# Fitting a nanobody to a BrnT family toxin

An aspartate ringed by the nanobody's polar CDR2 side chains was the most distinctive residue of this site on a BrnT family toxin from Paracoccaceae. It sat on a helical stretch that also offered a patch of hydrophobic side chains.

Target sequence: MTRLFTWDETKRLKTLEKHGLDFLDVISIFAADHLIIPARSDAEDRFAAIADWNGIMVAVFFTIRGDTTRIITARRARRHERNLYQTLYTRRDQENGIPH

Starting nanobody: EVQLLESGGGEVQPGGSLRLSCAASGFTVSEAIMSWYRQAPGKQREWVSVISFSGNTNYAESVKGRFTISRDNAKNTLYLQMSSLRAEDTAVYYCAKFDYEFPGRPGGLAFYWGQGTLVTVKP

Here is the predicted structure of the unmutated complex.
């Protein structure tokens, strides 16, 4: 079985307990509308994916290792991140669906 | 080899219903993130719905409450139940298995796509 995503299972359980976000669910944002922004890291290129998941705006942190995406952690999106996402997708809808 | 075959599209009156099917081969649908996209003439392809590994679902705001994504793991098939159809739902609907290469080029993220099935909602 080819895995598209990998993660540390202990981190998955801790993130679920702490934030109520399960990696098994929230990584579905990659197959939906999302915004990718760079995230700070000294050791490797890291990114955050910002999206709406069931009415909750989330930020999912990841890096690329070969042909897989390693999920580092997830949390609720900050106000700035929510604003960036909403500007991209809400403005498009308000302009009568004209693509940007 | 991954193959996705959509069916169930057609012509329908406003307020009508259709169920789209996507028969999958070359992988197990329950072990993939599966989604539906649609593309109206002259418009960019847009996301409609997604189903997670756990079977949890999410929807674009424009279709919430009207569309339901589901899967039948025994038949290896993904579904989109559409109801209360409107003229703006007219589009070619694509089943998608998420797969991508990153970094730096997220725009055309690697999805495996079906050929699409046309849904026409009469004005």
């Amino acid at each position: 079985m080819t895995r598209l995503f990998t993660w540390d299972e202990t981190k998955r359980l801790k993130t679920l307990e702490k934030h109520g976000l399960d990696f098994l669910d929230v990584i579905s944002i990659f197959a939906a509308d999302h915004l990718i922004i760079p995230a700070r890291s000294d050791a490797e290129d890291r990114f955050a994916a910002i999206a709406d998941w069931n009415g909750i705006m989330v930020a999912v942190f990841f890096t690329i290792r070969g042909d897989t995406t390693r999920i580092i952690t997830a949390r609720r999106a900050r106000r700035h991140e929510r604003n960036l996402y909403q500007t991209l997708y809400t403005r498009r809808d308000q302009e009568n669906g004209i693509p940007h | 080899e991954v193959q996705l075959l959509e069916s169930g599209g057609g012509e329908v009156q406003p307020g009508g219903s259709l169920r789209l099917s996507c028969a999958a081969s070359g992988f197990t649908v329950s072990e993939a993130i599966m989604s539906w996209y649609r593309q109206a003439p002259g418009k960019q392809r847009e996301w409609v719905s997604v189903i997670s590994f756990s079977g949890n679902t999410n929807y674009a705001e424009s279709v919430k409450g009207r569309f339901t994504i589901s899967r039948d793991n025994a038949k290896n098939t993904l579904y989109l139940q559409m109801s209360s159809l409107r003229a703006e739902d007219t589009a070619v609907y694509y089943c998608a298995k998420f797969d991508y290469e990153f970094p730096g080029r997220p725009g055309g993220l690697a999805f495996y796509w079906g050929q699409g099935t046309l849904v026409t909602v009469k004005p």

All structures and binding effects here were computed, and none has been tested experimentally. Numbering runs sequentially along each chain and follows no antibody scheme. Mutations always refer to the binder, and each step was compared with the template, meaning the best design up to that point.

## The CDRs around the helical patch

The first step combined N56Y, T57W and F98Y, and so edited, the binder was predicted to bind far less strongly. In CDR2, Asn56 had hydrogen-bonded to that aspartate, target Asp25, while Thr57 grazed target Trp53 and Asn54. Phe98 in CDR3 had rested against target Phe5, Phe30 and Ala31. Added bulk or a buried hydroxyl may have interfered, but the variant could not be placed reliably, and no single mutation could be blamed.

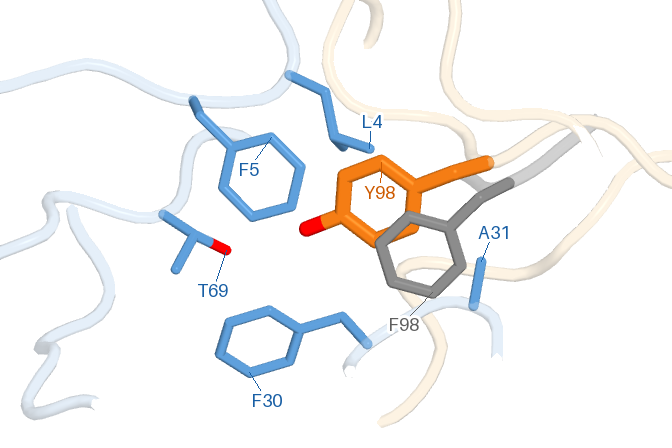
F98Y overlaid on the template's pose near target Phe5, Phe30 and Ala31, with the old side chain gray, the new one orange and target residues blue. Throughout, dashed lines are the polar contacts of just the one model drawn; the text counts only contacts that most of the models share.

The P103F change seemed to hurt predicted binding badly. Pro103 in CDR3 had leaned on target Ile64, and the mutant had no dependable pose. Phenylalanine is also nonpolar, so its size or the loss of proline's backbone restraint was a likelier cause than polarity.

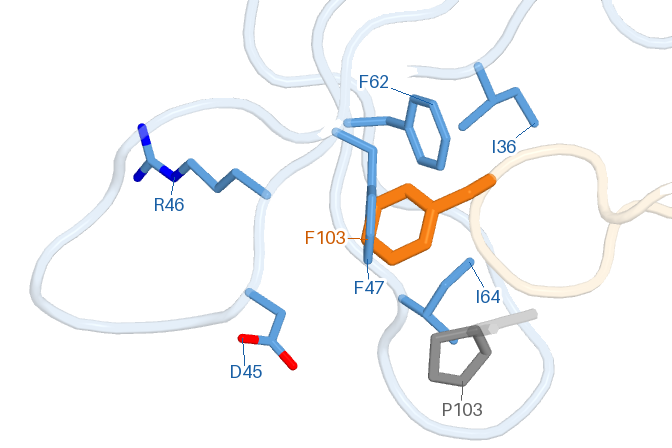
P103F overlaid on the template's pose near target Phe47, Phe62 and Ile64.

The sequence containing N58I bound far more loosely in the model. Asn58 in CDR2 had hydrogen-bonded to the backbone of target Asp52 while lying against target Trp53. The new contacts were uncertain, but an isoleucine side chain cannot make that bond, which plausibly mattered.

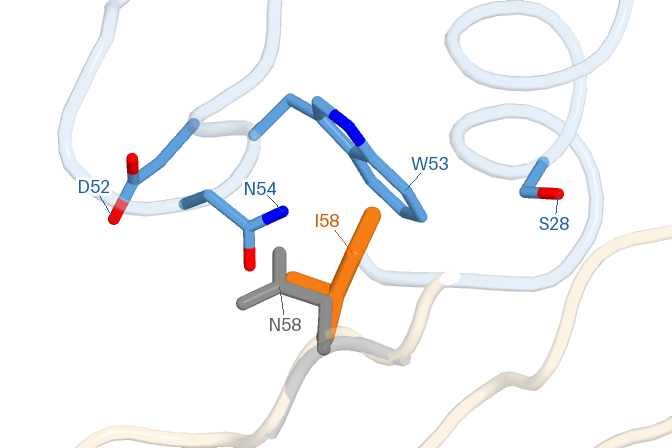
N58I overlaid on the template's pose beside target Asp52, Trp53 and Asn54.

I33T and S35V in CDR1, together with P106I in CDR3, greatly weakened predicted binding and left the pose unresolved. Ile33 had covered target Ile27, Ser28 and Ala31, Ser35 had hydrogen-bonded to the Ala31 backbone, and Pro106 had no lasting partner. The CDR1 mutations removed both hydrophobic surface and a bonding hydroxyl, though this step separated none of the effects.

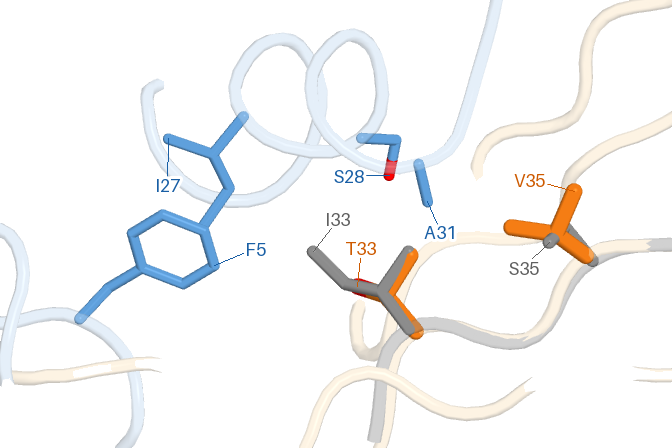
I33T and S35V overlaid on the template's pose near target Ile27, Ser28 and Ala31.

For N56K, the model expected binding to hold about level. Lys56 replaced asparagine's hydrogen bond to target Asp25 with a salt bridge, but the pose shifted and binder Phe102 and Pro103 lost their hold on target Ile64. The gain and losses may have cancelled, and the starting design remained the template.

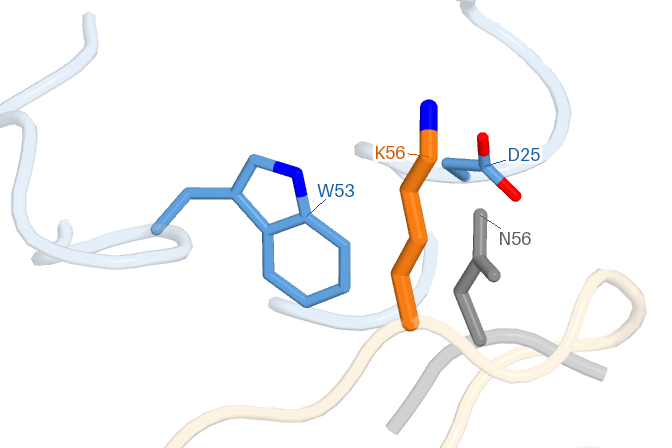
N56K beside target Asp25 and Trp53.

Carrying S35L, the modeled complex appeared less stable than the template. Leucine could not reproduce serine's hydrogen bond to the backbone of target Ala31, and it probably needed more room as well, although there was no trustworthy pose to confirm that.

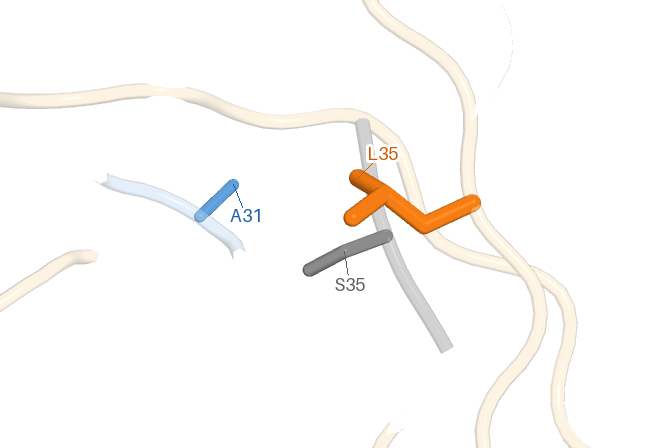
S35L beside target Ala31.

With N58R, F102V and F111Y, the binder was expected to bind less strongly. The step replaced the amide that bonded to target Asp52, shrank the CDR3 side chain lying on target Phe47 and Ile64, and added a hydroxyl to the CDR3 ring against target Ala31. Any of these could have contributed, and the new arrangement was unclear.

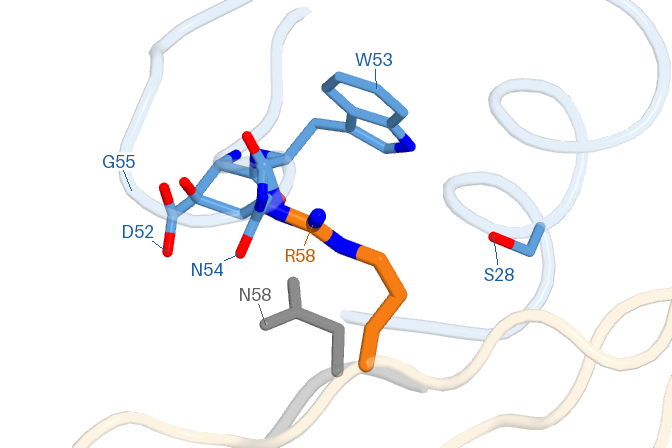
N58R near target Asp52, Trp53 and Asn54.

## CDR2 between target Asp25 and Trp53

The combination of S52A, F53L and Y100F seemed to help predicted binding greatly, and it became the template. In CDR2, Ala52 gave up serine's hydrogen bond to target Asp25 and settled against target Trp53. Binder Phe53 had packed against target Phe5 and Ile27, whereas Leu53 only brushed Leu24, Ile27 and Ser28. In CDR3, Tyr100 had touched target Phe5 and bonded to Thr69, while Phe100 lay against target Arg3.

Elsewhere, binder Thr57 gained a backbone hydrogen bond to target Asn54, while binder Val50 and Pro103 lost contact with target Ser28 and Ile64, respectively. Better seating of CDR2 may have outweighed the lost bonds, but this step alone could not assign the credit.

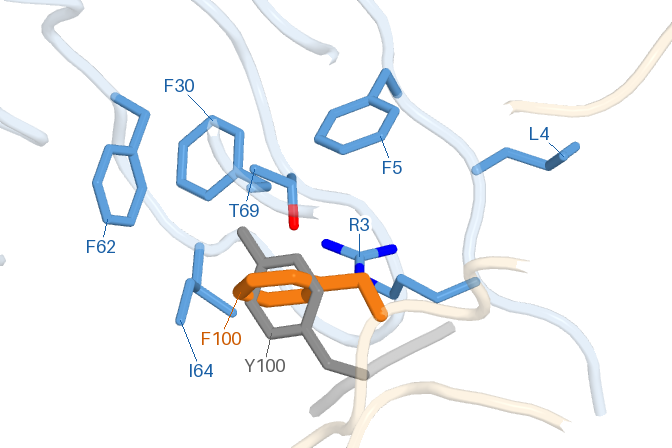
Y100F among target Arg3, Leu4, Phe5 and Thr69.

The sequence containing N56D was computed to bind far more loosely than this new template, with no clear pose. Aspartate is close to asparagine in shape, but it put a negative charge where the amide had bonded to target Asp25. Repulsion was the natural inference, consistent with the earlier tolerance of lysine.

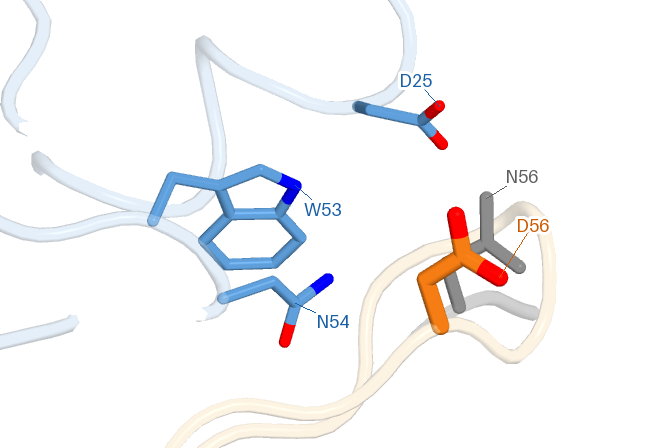
N56D near target Asp25, Trp53 and Asn54.

The CDR2 reversion A52S sharply weakened predicted binding. Ser52 traded alanine's packing against target Trp53 for the old hydrogen bond to Asp25. The pose shifted, and binder Phe100 reached target Ile64, but binder Thr57 lost its backbone bond to target Asn54. This suggested that alanine had contributed to the earlier gain, and that an extra hydrogen bond can cost more in loop placement than it returns.

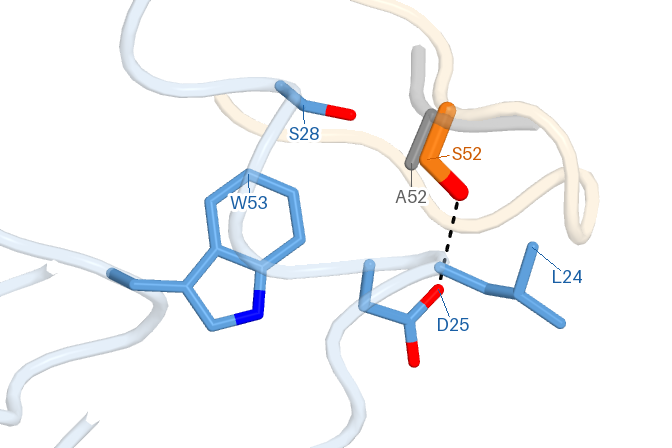
A52S among target Leu24, Asp25, Ser28 and Trp53.

For N58V, the model expected binding to fall steeply and offered no reliable placement. Asn58 had been bonded to the backbone of target Asp52 and nestled against Trp53 and Asn54. Valine, like isoleucine, is branched and nonpolar, which strengthened the inference that this strand needed a polar partner.

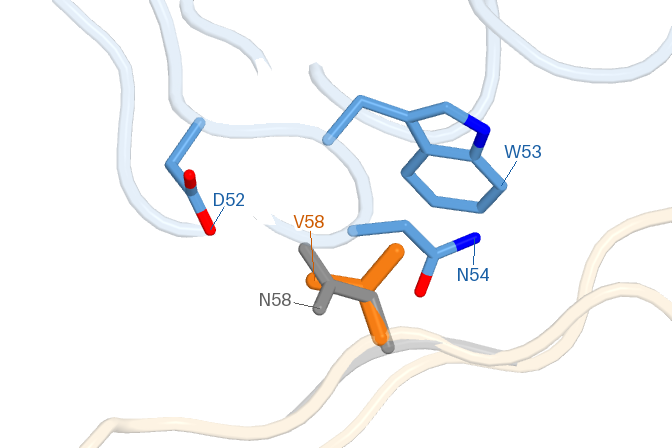
N58V overlaid on the template's pose beside target Asp52, Trp53 and Asn54.

## CDR3 along target Phe5, Phe30 and the Asp67 loop

Carrying F98L, the modeled complex appeared far more stable, and this variant became the template. Leu98 kept the ring's contacts with target Phe5, Phe30 and Ala31 and added Leu4. As the pose shifted, binder Val50 regained target Ser28, binder Phe100 met target Asp67, and binder Leu109 met target Phe5. A smaller, more flexible hydrophobe apparently let the surrounding surfaces fit together better.

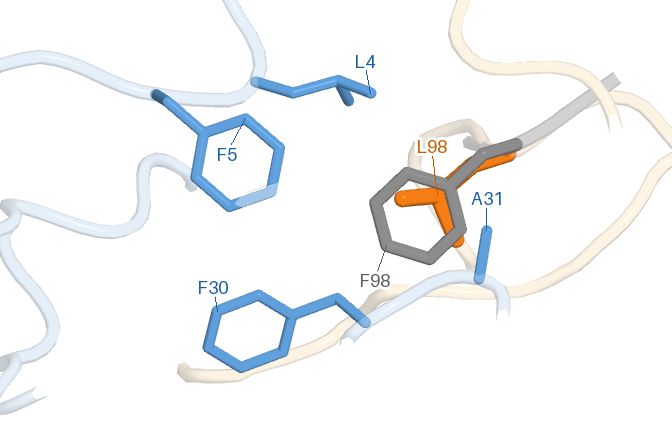
F98L among target Leu4, Phe5, Phe30 and Ala31.

Edited by R105H, the binder was predicted to bind about as strongly, and the template was kept. Arg105 had only skimmed target Gly66 and Asp67, and histidine made no persistent contact. Despite the nearby acid, arginine's charge seemed to contribute little.

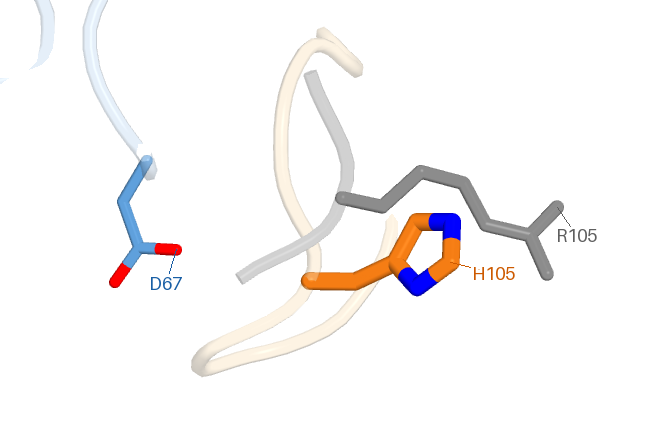
R105H near target Asp67.

The G104P change seemed to hurt modeled binding. Gly104 had lightly touched target Asp67, whereas proline packed against target Phe30. Binder Pro106 and Leu109 picked up target Ile36 and His34, respectively, but Phe100 let go of target Asp67 and Leu109 left target Phe5. The stiffer loop may have exchanged useful contacts for poorer ones.

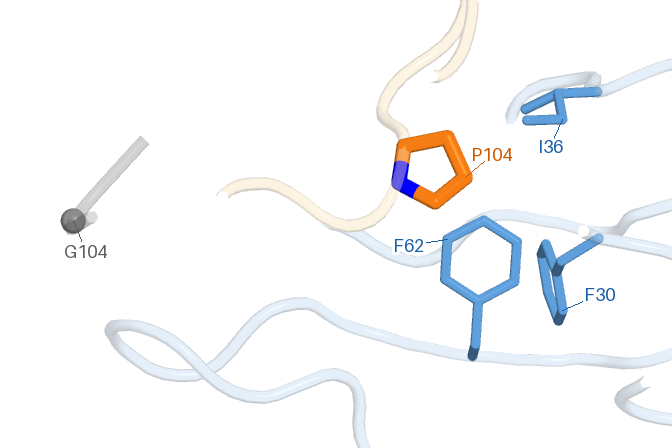
G104P near target Phe30, Ile36 and Phe62, with the old binder overlaid on the new pose.

## Across the face, from target Asp25 to Ala31

The sequence containing S35G, N56F and P106L bound far more loosely in the model, without a settled pose. It lacked both the hydroxyl that had bonded to target Ala31 and the amide that had bonded to target Asp25. Pro106 had merely grazed target Ile64 and Gly66, so the polar losses were the likelier causes, though neither was isolated.

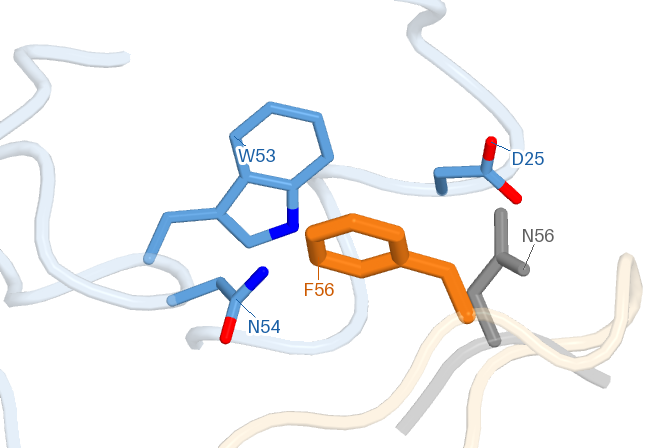
N56F near target Asp25, Trp53 and Asn54.

A52S and T57P in CDR2, with F100Y in CDR3, left predicted binding about as it was and were not carried forward. Ala52 had only light contacts in this template, while Ser52 bonded to target Asp25 and packed against Trp53. Binder Ser54 lost its own bond to Asp25, and Pro57 preserved the backbone bond to target Asn54. Tyr100 left target Arg3, kept Leu4 and Asp67, added Thr68, and hydrogen-bonded to Leu4 and Thr69. Those gains may have offset a cost from serine, though the proline or the changed template could also have mattered.

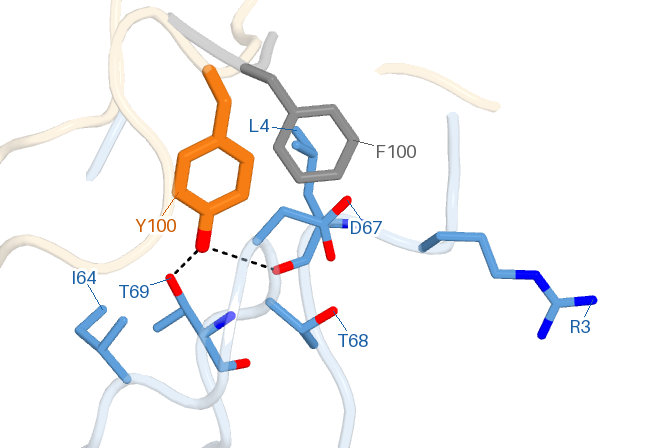
F100Y among target Arg3, Leu4, Asp67, Thr68 and Thr69.

For L98W, the model expected binding to fall a long way. Leucine had fitted against target Leu4, Phe5, Phe30 and Ala31, and the tryptophan variant could not be positioned with confidence. Since leucine had also outranked phenylalanine, the patch probably had limited room for aromatic bulk.

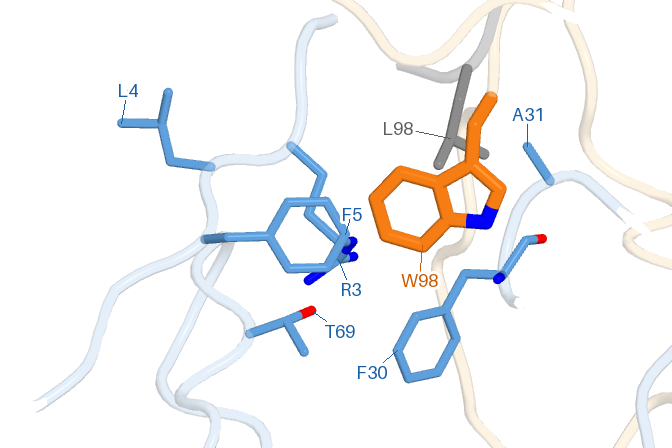
L98W among target Leu4, Phe5, Phe30 and Ala31.

Carrying A52S, R105P and A110S, the computed complex appeared less stable than the template. Ser52 again bonded to target Asp25, and binder Val50 gained target Trp53. In CDR3, Pro105 lost arginine's faint touch on target Gly66 and Asp67, while position 110 had no regular partner before or after. These contacts did not explain the decline, although it agreed with the result for A52S alone.

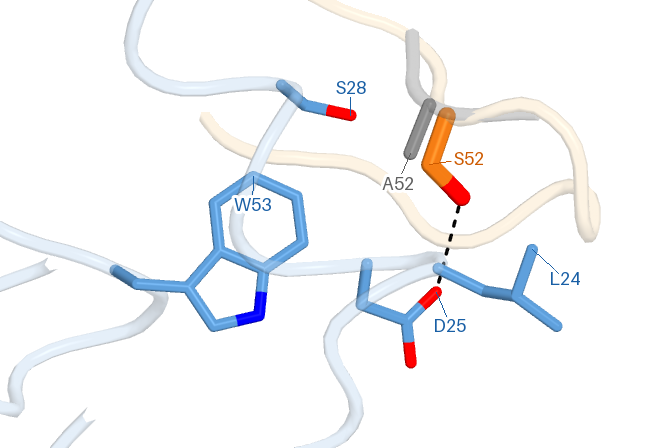
A52S near target Asp25, Ser28 and Trp53.

With S35M, the binder was predicted to bind far less strongly, and its pose was uncertain. Methionine put a long side chain where serine's hydroxyl had reached the backbone of target Ala31. As with leucine, a lost bond and crowding were both plausible.

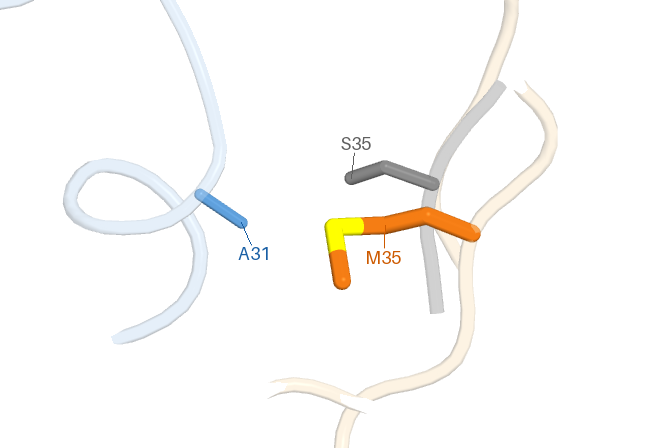
S35M beside target Ala31.

## The interface as a whole

The best design of the series carried S52A, F53L, F98L and Y100F. It ranked far above the start in predicted binding, and its interface was modeled with confidence.

Final sequence: EVQLLESGGGEVQPGGSLRLSCAASGFTVSEAIMSWYRQAPGKQREWVSVIALSGNTNYAESVKGRFTISRDNAKNTLYLQMSSLRAEDTAVYYCAKLDFEFPGRPGGLAFYWGQGTLVTVKP

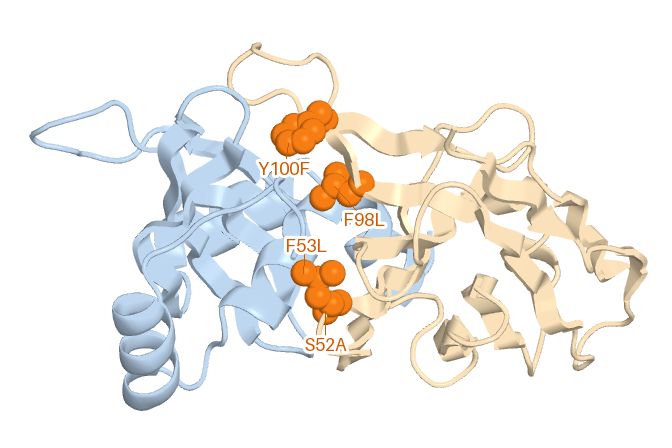
The whole final complex, with the target pale blue, the binder pale orange and the side chains that differ from the start as orange spheres.

The predictions favored compact polar side chains at the hydrogen-bonding positions: binder Ser35 against the backbone of target Ala31, Asn58 against the backbone of target Asp52 and Asn54, and Asn56 against target Asp25, where lysine was also tolerated. Binder Tyr37 and Ser54 bonded to target Ala31 and Asp25, respectively, but were never varied.

For packing, they favored a medium-sized aliphatic residue at binder position 98, which shared target Leu4, Phe5 and Phe30 with binder Leu109. Alanine was preferred at binder position 52, and position 100 held an aromatic ring, with no isolated comparison of phenylalanine and tyrosine. Binder Ile33, Trp47, Val50 and Phe111 completed the cover over the helical patch and the loop after it.

The models argued against bulky residues at binder position 35, a negative charge at 56, branched hydrophobes at 58, tryptophan at 98, phenylalanine at 103 and proline at 104. A new hydrogen bond or packing contact did not by itself improve predicted binding, so each is best weighed against what the neighboring residues lose.